The target was a putative pre-16S rRNA nuclease from Gammaproteobacteria.

Target sequence: MTTQTQTALGFDYGRKRIGIAIGQTLTQTARALNILPARDGKPQWHEVEKLIREWRPDLLIVGLPLHMDGSEHQITIEARRFSRQLEGRYRLPVILQDERLSSWAVEQALKTSPKTETSGKIDHLSAQLIVQDWLQTQTTKEDDE

Starting minibinder sequence: SEEEADLAKLRGLPEQFVGVVSILQNAKLSRRERRQYERRLVSLWNMIGALEELIEARREARRRAQ

Modelled complex:
Amino acid sequence: MTTQTQTALGFDYGRKRIGIAIGQTLTQTARALNILPARDGKPQWHEVEKLIREWRPDLLIVGLPLHMDGSEHQITIEARRFSRQLEGRYRLPVILQDERLSSWAVEQALKTSPKTETSGKIDHLSAQLIVQDWLQTQTTKEDDE
Amino acid sequence: SEEEADLAKLRGLPEQFVGVVSILQNAKLSRRERRQYERRLVSLWNMIGALEELIEARREARRRAQ
């Protein structure tokens, strides 16, 4: 069975909010899906389960918010814990996606513009960008036989 | 109302999308059949996005009118 047609749910973990996006390998696009409140880092698991039942993803993606030098912060530790909880609860593969690539891509885009709006407008798109970056890694593996 | 109709249509689309994904993953399909389901998947994906955008735009317009 080929796995070219896969659906992924991505998560931008935060202590107050968790951003969720969905991606499809056939369309090579991601869409922001929902933002769920979290209480001191504790997710609303019934809402996460509802989205997983609705969309039946083949895998899950969690953004990994590292410092630019690759070191971990407290939120990084919590994001790793969240990914383990997802795997334990739903028995789906969970991929940790390095968010430095997303920040780097945004920074590159800002370099082509004089400066403009503050970067704060990106927060509502963070989960979408996490999934979009993962989708791009899938196309580069296609050439190795 | 228009919003109720759009919400009802949107509510059923994820199930159809998931069904088409399952067919593409699990069924034995001819090349022609596979392309037909692939086109349907793309259409469902775009329709979901367009309906979500339409519903949000209508809600925003209502908030401003109040």

All structures and outcomes described here were predicted by computation, not measured, and may not reflect real binding.

## Trial 1: E38V

In the presence of E38V, predicted binding to the target was diminished. Glu38, in the binder's second helix, lay against Leu26 in a target loop, and valine kept that contact, so the contacts did not explain the decline. The parent sequence retained Glu38.

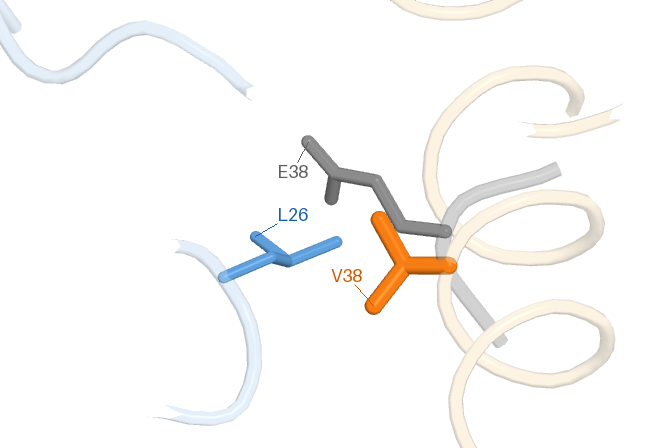
E38V beside target Leu26, with the old side chain in gray, the new one in orange and target residues in blue. In every panel, a dashed line is a polar contact in that particular model; the discussion ignores those that don't recur across predictions.

## Trial 2: L41F

The computed verdict on L41F was strongly destabilizing for binding. Leu41, in the binder's second helix, had rested on target Gln24 and Leu26, whereas the variant could not be placed reliably on the target. The larger, rigid ring probably fitted this spot poorly, and leucine stayed.

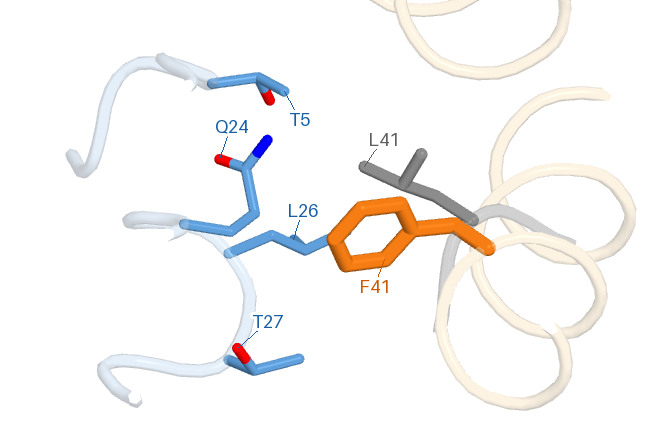
L41F with target Thr5, Gln24, Leu26 and Thr27.

## Trial 3: E52D

Once E52D was in the sequence, predicted affinity was about the same. Glu52, in the binder's second helix, only grazed target Leu33, and aspartate only grazed target Ala32. Shortening such a loosely engaged side chain while keeping its charge seemed to matter little. The mutation was not carried forward.

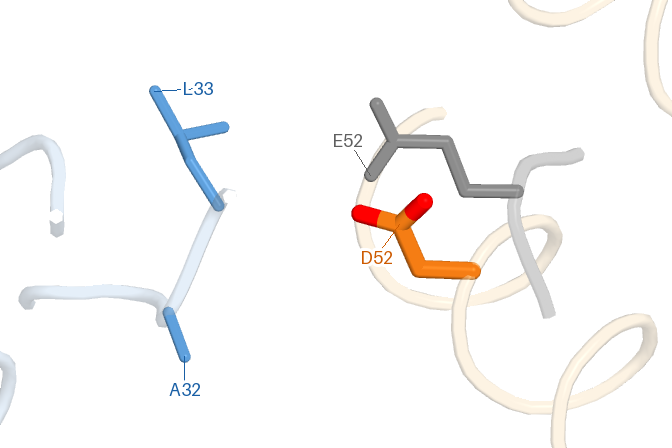
E52D near target Ala32 and Leu33.

## Trial 4: V18H

With V18H present, modelled binding was greatly diminished. Val18, in the binder's first helix, sat against target Trp55 and Arg56, but histidine reached only Arg56. Its larger, polar ring apparently could not replace valine's compact hydrophobic fit against the tryptophan. Val18 was kept.

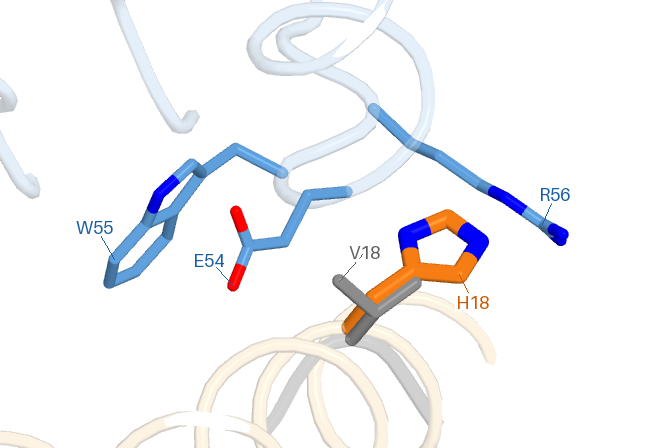
V18H with target Glu54, Trp55 and Arg56.

## Trial 5: E53A

E53A was predicted to be stabilizing for binding. Neither glutamate nor alanine at this position in the binder's second helix made steady contact with the target, although binder Val42 now met target Leu26. The benefit may have been indirect, since alanine favors helices and the mutation removed a charge. This variant became the parent sequence.

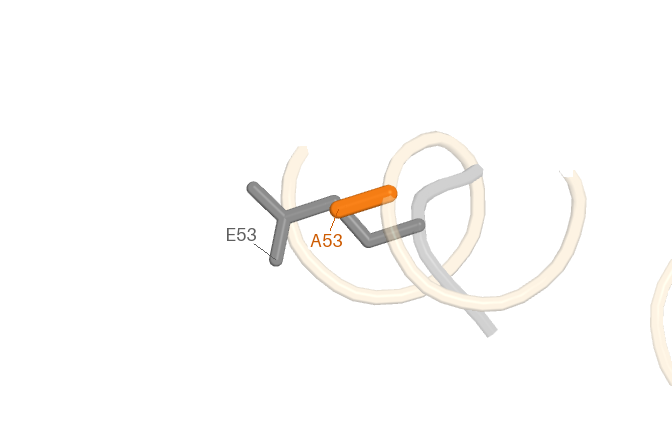
E53A, with no target residue close enough to be drawn.

## Trial 6: I48E

Once I48E was introduced, expected affinity was lower. Ile48, in the binder's second helix, lay against target Trp55. Glutamate still touched that ring and added a salt bridge to target Arg31, while binder Val42 lost contact with target Leu26. The new charge pair probably did not repay the loss of a hydrophobic partner for the tryptophan, and Ile48 remained.

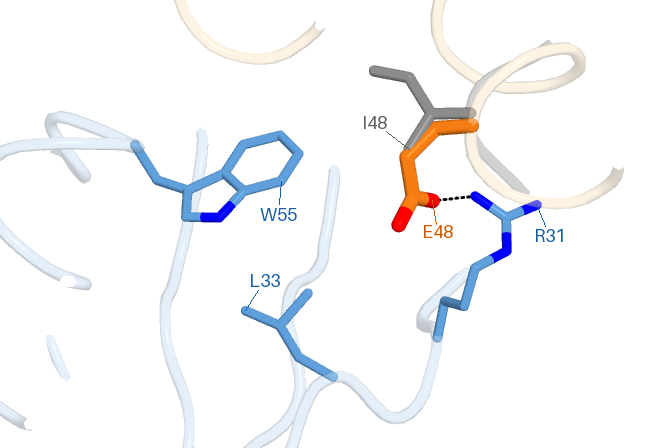
I48E with target Arg31, Leu33 and Trp55.

## Trial 7: F17Y

In the presence of F17Y, predicted binding was enhanced. Phe17, in the binder's first helix, had leaned on target Gln24 and Trp55. Tyrosine kept the Trp55 contact, packed against target Thr7 and formed hydrogen bonds to Thr7 and Gln24. The added hydroxyl seemed well suited to these polar strand residues, and the gain came despite binder Val42 losing touch with target Leu26. F17Y joined E53A in the parent sequence.

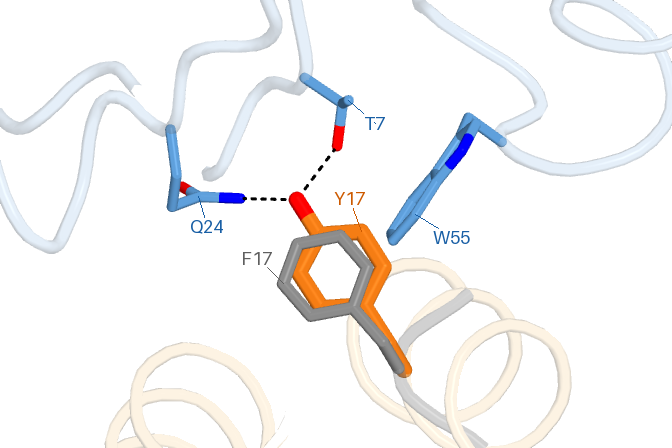
F17Y with target Thr7, Gln24 and Trp55.

## Trial 8: W45Q

For W45Q, the computed verdict was severely destabilizing for binding. Trp45, in the binder's second helix, spread across target Ile22, Gly23, Gln24, Thr27 and Arg31 and hydrogen bonded to Thr27 and Thr29. Glutamine left no dependable model of the complex. Although it can form hydrogen bonds, it presumably lacked the broad, flat surface needed to cover these strands. Tryptophan was retained.

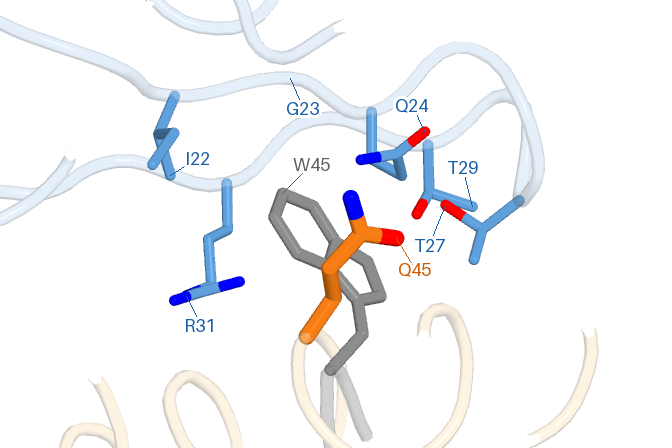
W45Q laid onto the parent's pose, with target Ile22, Gly23, Gln24, Thr27, Thr29 and Arg31.

## Trial 9: V18A

With V18A in the sequence, predicted affinity was much lower. In place of binder Val18's contacts with target Trp55 and Arg56, there was no clear binding arrangement at all. Alanine was probably too small to fill the space, which, together with the histidine result, suggested a need for closely matched shape. The parent sequence was unchanged.

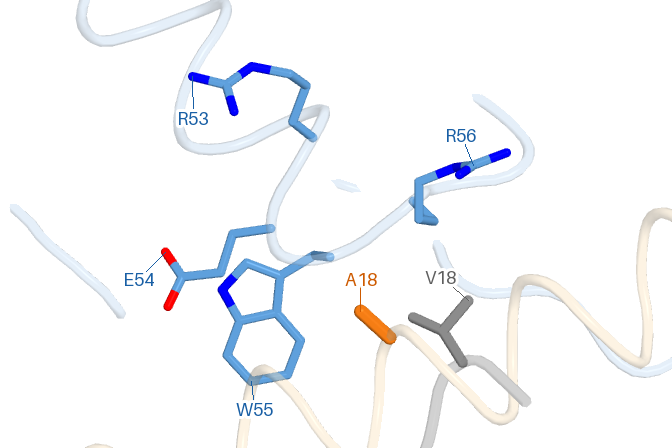
V18A with target Arg53, Glu54, Trp55 and Arg56.

## Trial 10: L24F

In the presence of L24F, modelled binding fell sharply. Leu24, in the binder's first helix, touched Thr5 near the target's N-terminus, and phenylalanine did too. The contacts left the drop unexplained, though the ring may have been too bulky here. Leucine was kept.

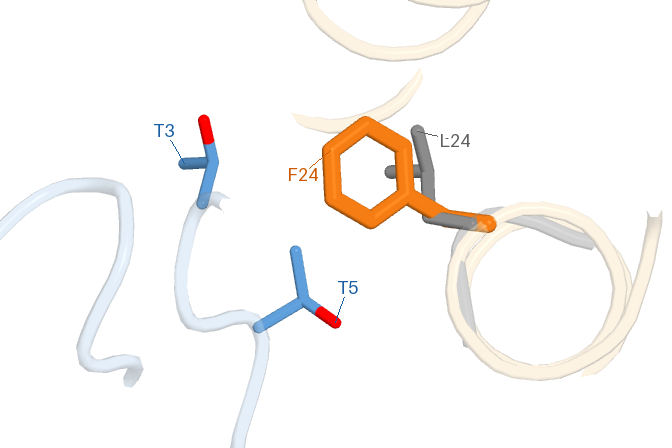
L24F near target Thr3 and Thr5.

## Trial 11: Q25T

Q25T was computed to be destabilizing for binding. From the binder's first helix, Gln25 hydrogen bonded to the backbone of target Thr5 and to target Asp58. Threonine lost these bonds and merely brushed Thr5, most likely because it was too short to reach between the loops. Gln25 stayed.

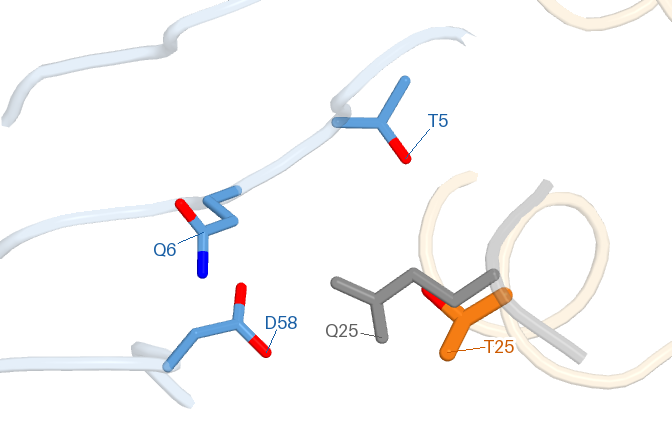
Q25T with target Thr5, Gln6 and Asp58.

## Trial 12: V18P

Once V18P was in place, expected affinity was far lower. The variant had no trustworthy bound position, so the packing of binder Val18 on target Trp55 and Arg56 had no counterpart. Proline lacks a backbone amide hydrogen and may have distorted the first helix, besides lacking valine's branched shape. Valine was again retained.

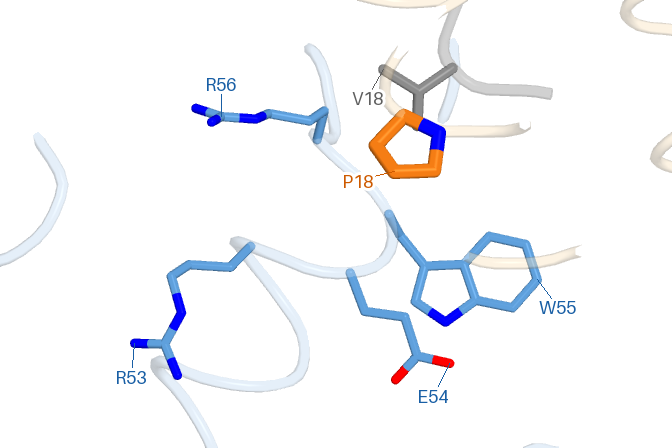
V18P with target Arg53, Glu54, Trp55 and Arg56.

## Trial 13: W45Y

With W45Y present, predicted binding was greatly diminished. Tyrosine packed on target Gln24, Thr27, Thr29 and Arg31 and hydrogen bonded to the backbones of Ile22 and Thr29, while its own backbone bonded to Arg31. However, binder Trp45's packing on target Ile22 and Gly23 and its hydrogen bond to Thr27 were gone. As with glutamine, polar bonding seemed a poor substitute for the wide indole ring, and Trp45 remained.

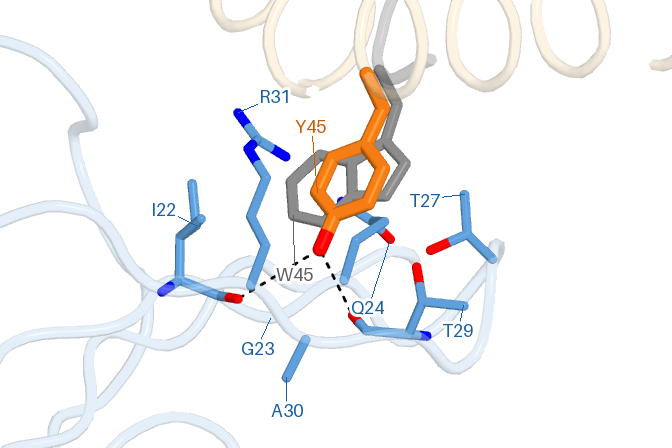
W45Y with target Ile22, Gly23, Gln24, Thr27, Thr29, Ala30 and Arg31.

## Trial 14: R34T

The computed verdict on R34T was roughly neutral for binding. Neither arginine nor threonine at this position in the binder's second helix engaged the target steadily, which probably explained the tolerance. The parent sequence kept Arg34.

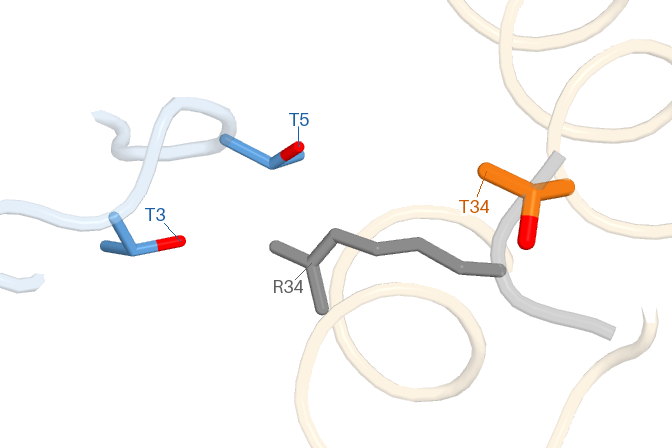
R34T with target Thr3 and Thr5.

## Trial 15: P14I

Once P14I was in the sequence, predicted affinity was higher. Pro14, in the binder's first helix, rested on Glu54 and Trp55 of a target helix, and isoleucine had the same partners. The contacts alone did not show why it did better, but isoleucine may have covered the tryptophan more fully or allowed a more regular helix. P14I joined E53A and F17Y in the parent sequence.

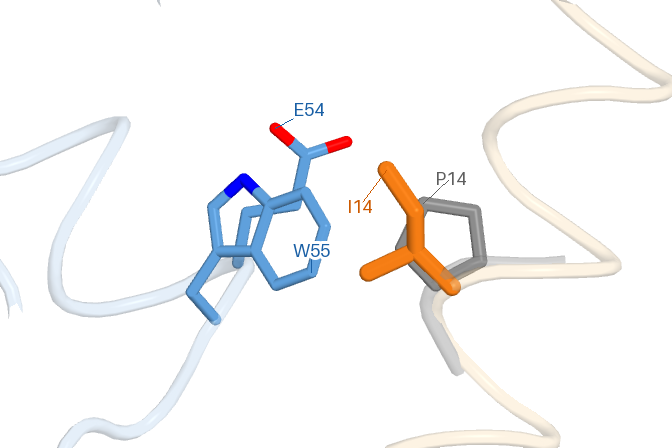
P14I with target Glu54 and Trp55.

## Trial 16: L41F

In the presence of L41F, now on the updated parent sequence, modelled binding was again much diminished. This time the complex was placed, with phenylalanine keeping binder Leu41's contacts to target Gln24 and Leu26 and also reaching Thr27. The wider reach did not account for the decline, but both trials were consistent with a site better shaped for leucine, which was kept.

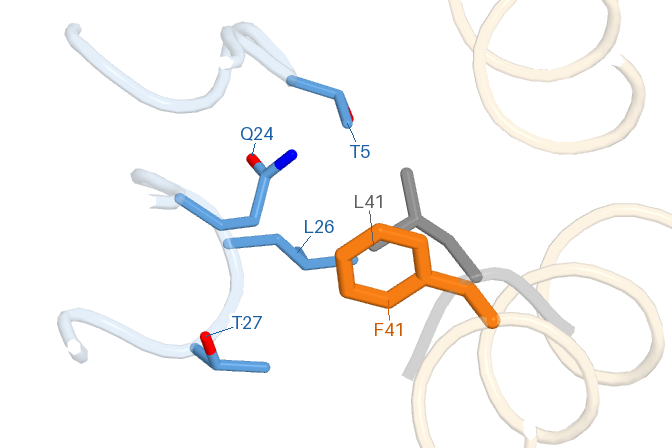
L41F with target Thr5, Gln24, Leu26 and Thr27.

## Trial 17: E38L

E38L was predicted to be strongly destabilizing for binding. Like binder Glu38, leucine lay against target Leu26, and binder Leu41 gained a contact with target Thr5, so no lost contact explained the result. Since valine had also fared worse, glutamate's charge or polarity may have mattered in this part of the second helix. Glu38 stayed.

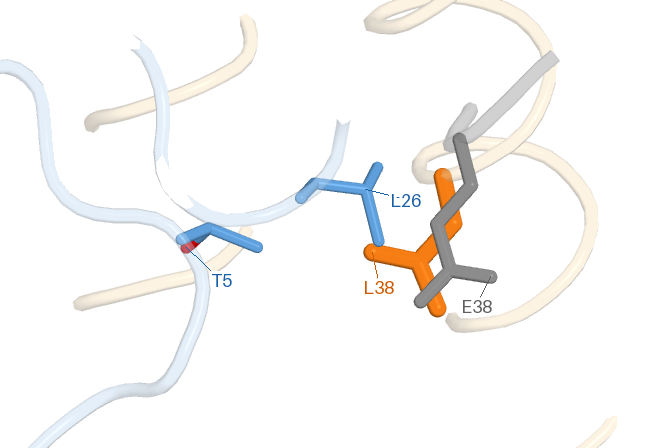
E38L with target Thr5 and Leu26.

## Trial 18: Y17I

With Y17I in the sequence, expected affinity was much lower. Binder Tyr17 had packed on target Thr7 and Trp55 and hydrogen bonded to Thr7 and Gln24, whereas the isoleucine variant could not be positioned with confidence. Phenylalanine had supported a complex without a hydroxyl, so losing the aromatic ring was probably the greater cost. Tyrosine was retained.

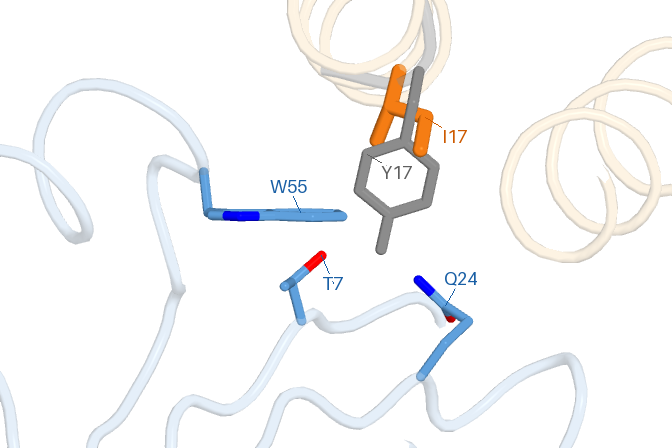
Y17I laid onto the parent's pose, with target Thr7, Gln24 and Trp55.

## Final design

The best design carried P14I, F17Y and E53A. It was predicted to bind far better than the starting sequence, with a confidently modelled interface.

Final sequence: SEEEADLAKLRGLIEQYVGVVSILQNAKLSRRERRQYERRLVSLWNMIGALEALIEARREARRRAQ

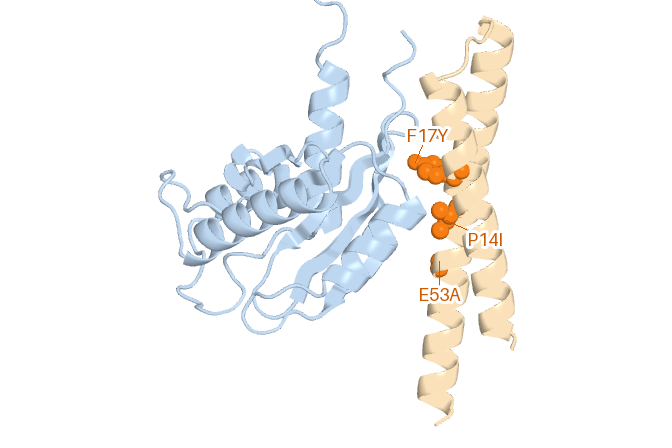
The final complex, with the target in pale blue, the binder in pale orange and the side chains changed by P14I, F17Y and E53A as orange spheres.

## What the predictions favored

The predictions favored hydrophobic side chains around target Trp55, supplied by binder Ile14, Tyr17, Val18 and Ile48. Position 17 did best with an aromatic ring bearing a hydroxyl for target Thr7 and Gln24, and position 18 with compact, branched valine. On the target strands from Ile22 to Arg31, the preference was for the broad ring of binder Trp45.

Along the target's loops, the models preferred leucine at binder positions 24 and 41, a long polar Gln25 reaching target Thr5 and Asp58, and Glu38 beside target Leu26. Away from the interface, alanine was favored over glutamate at binder position 53, and position 34 tolerated threonine. Binder Glu52 formed a salt bridge with target Arg31 in the final model, though aspartate had made little difference there earlier.

The changes to avoid, by these predictions, were shrinking Trp45, removing the ring at position 17, replacing Val18 with histidine, alanine or proline, and enlarging either leucine to phenylalanine. Shortening Gln25, making Glu38 hydrophobic and trading Ile48 for a charge were also disfavored, even when the replacement, as at position 48, gained a salt bridge.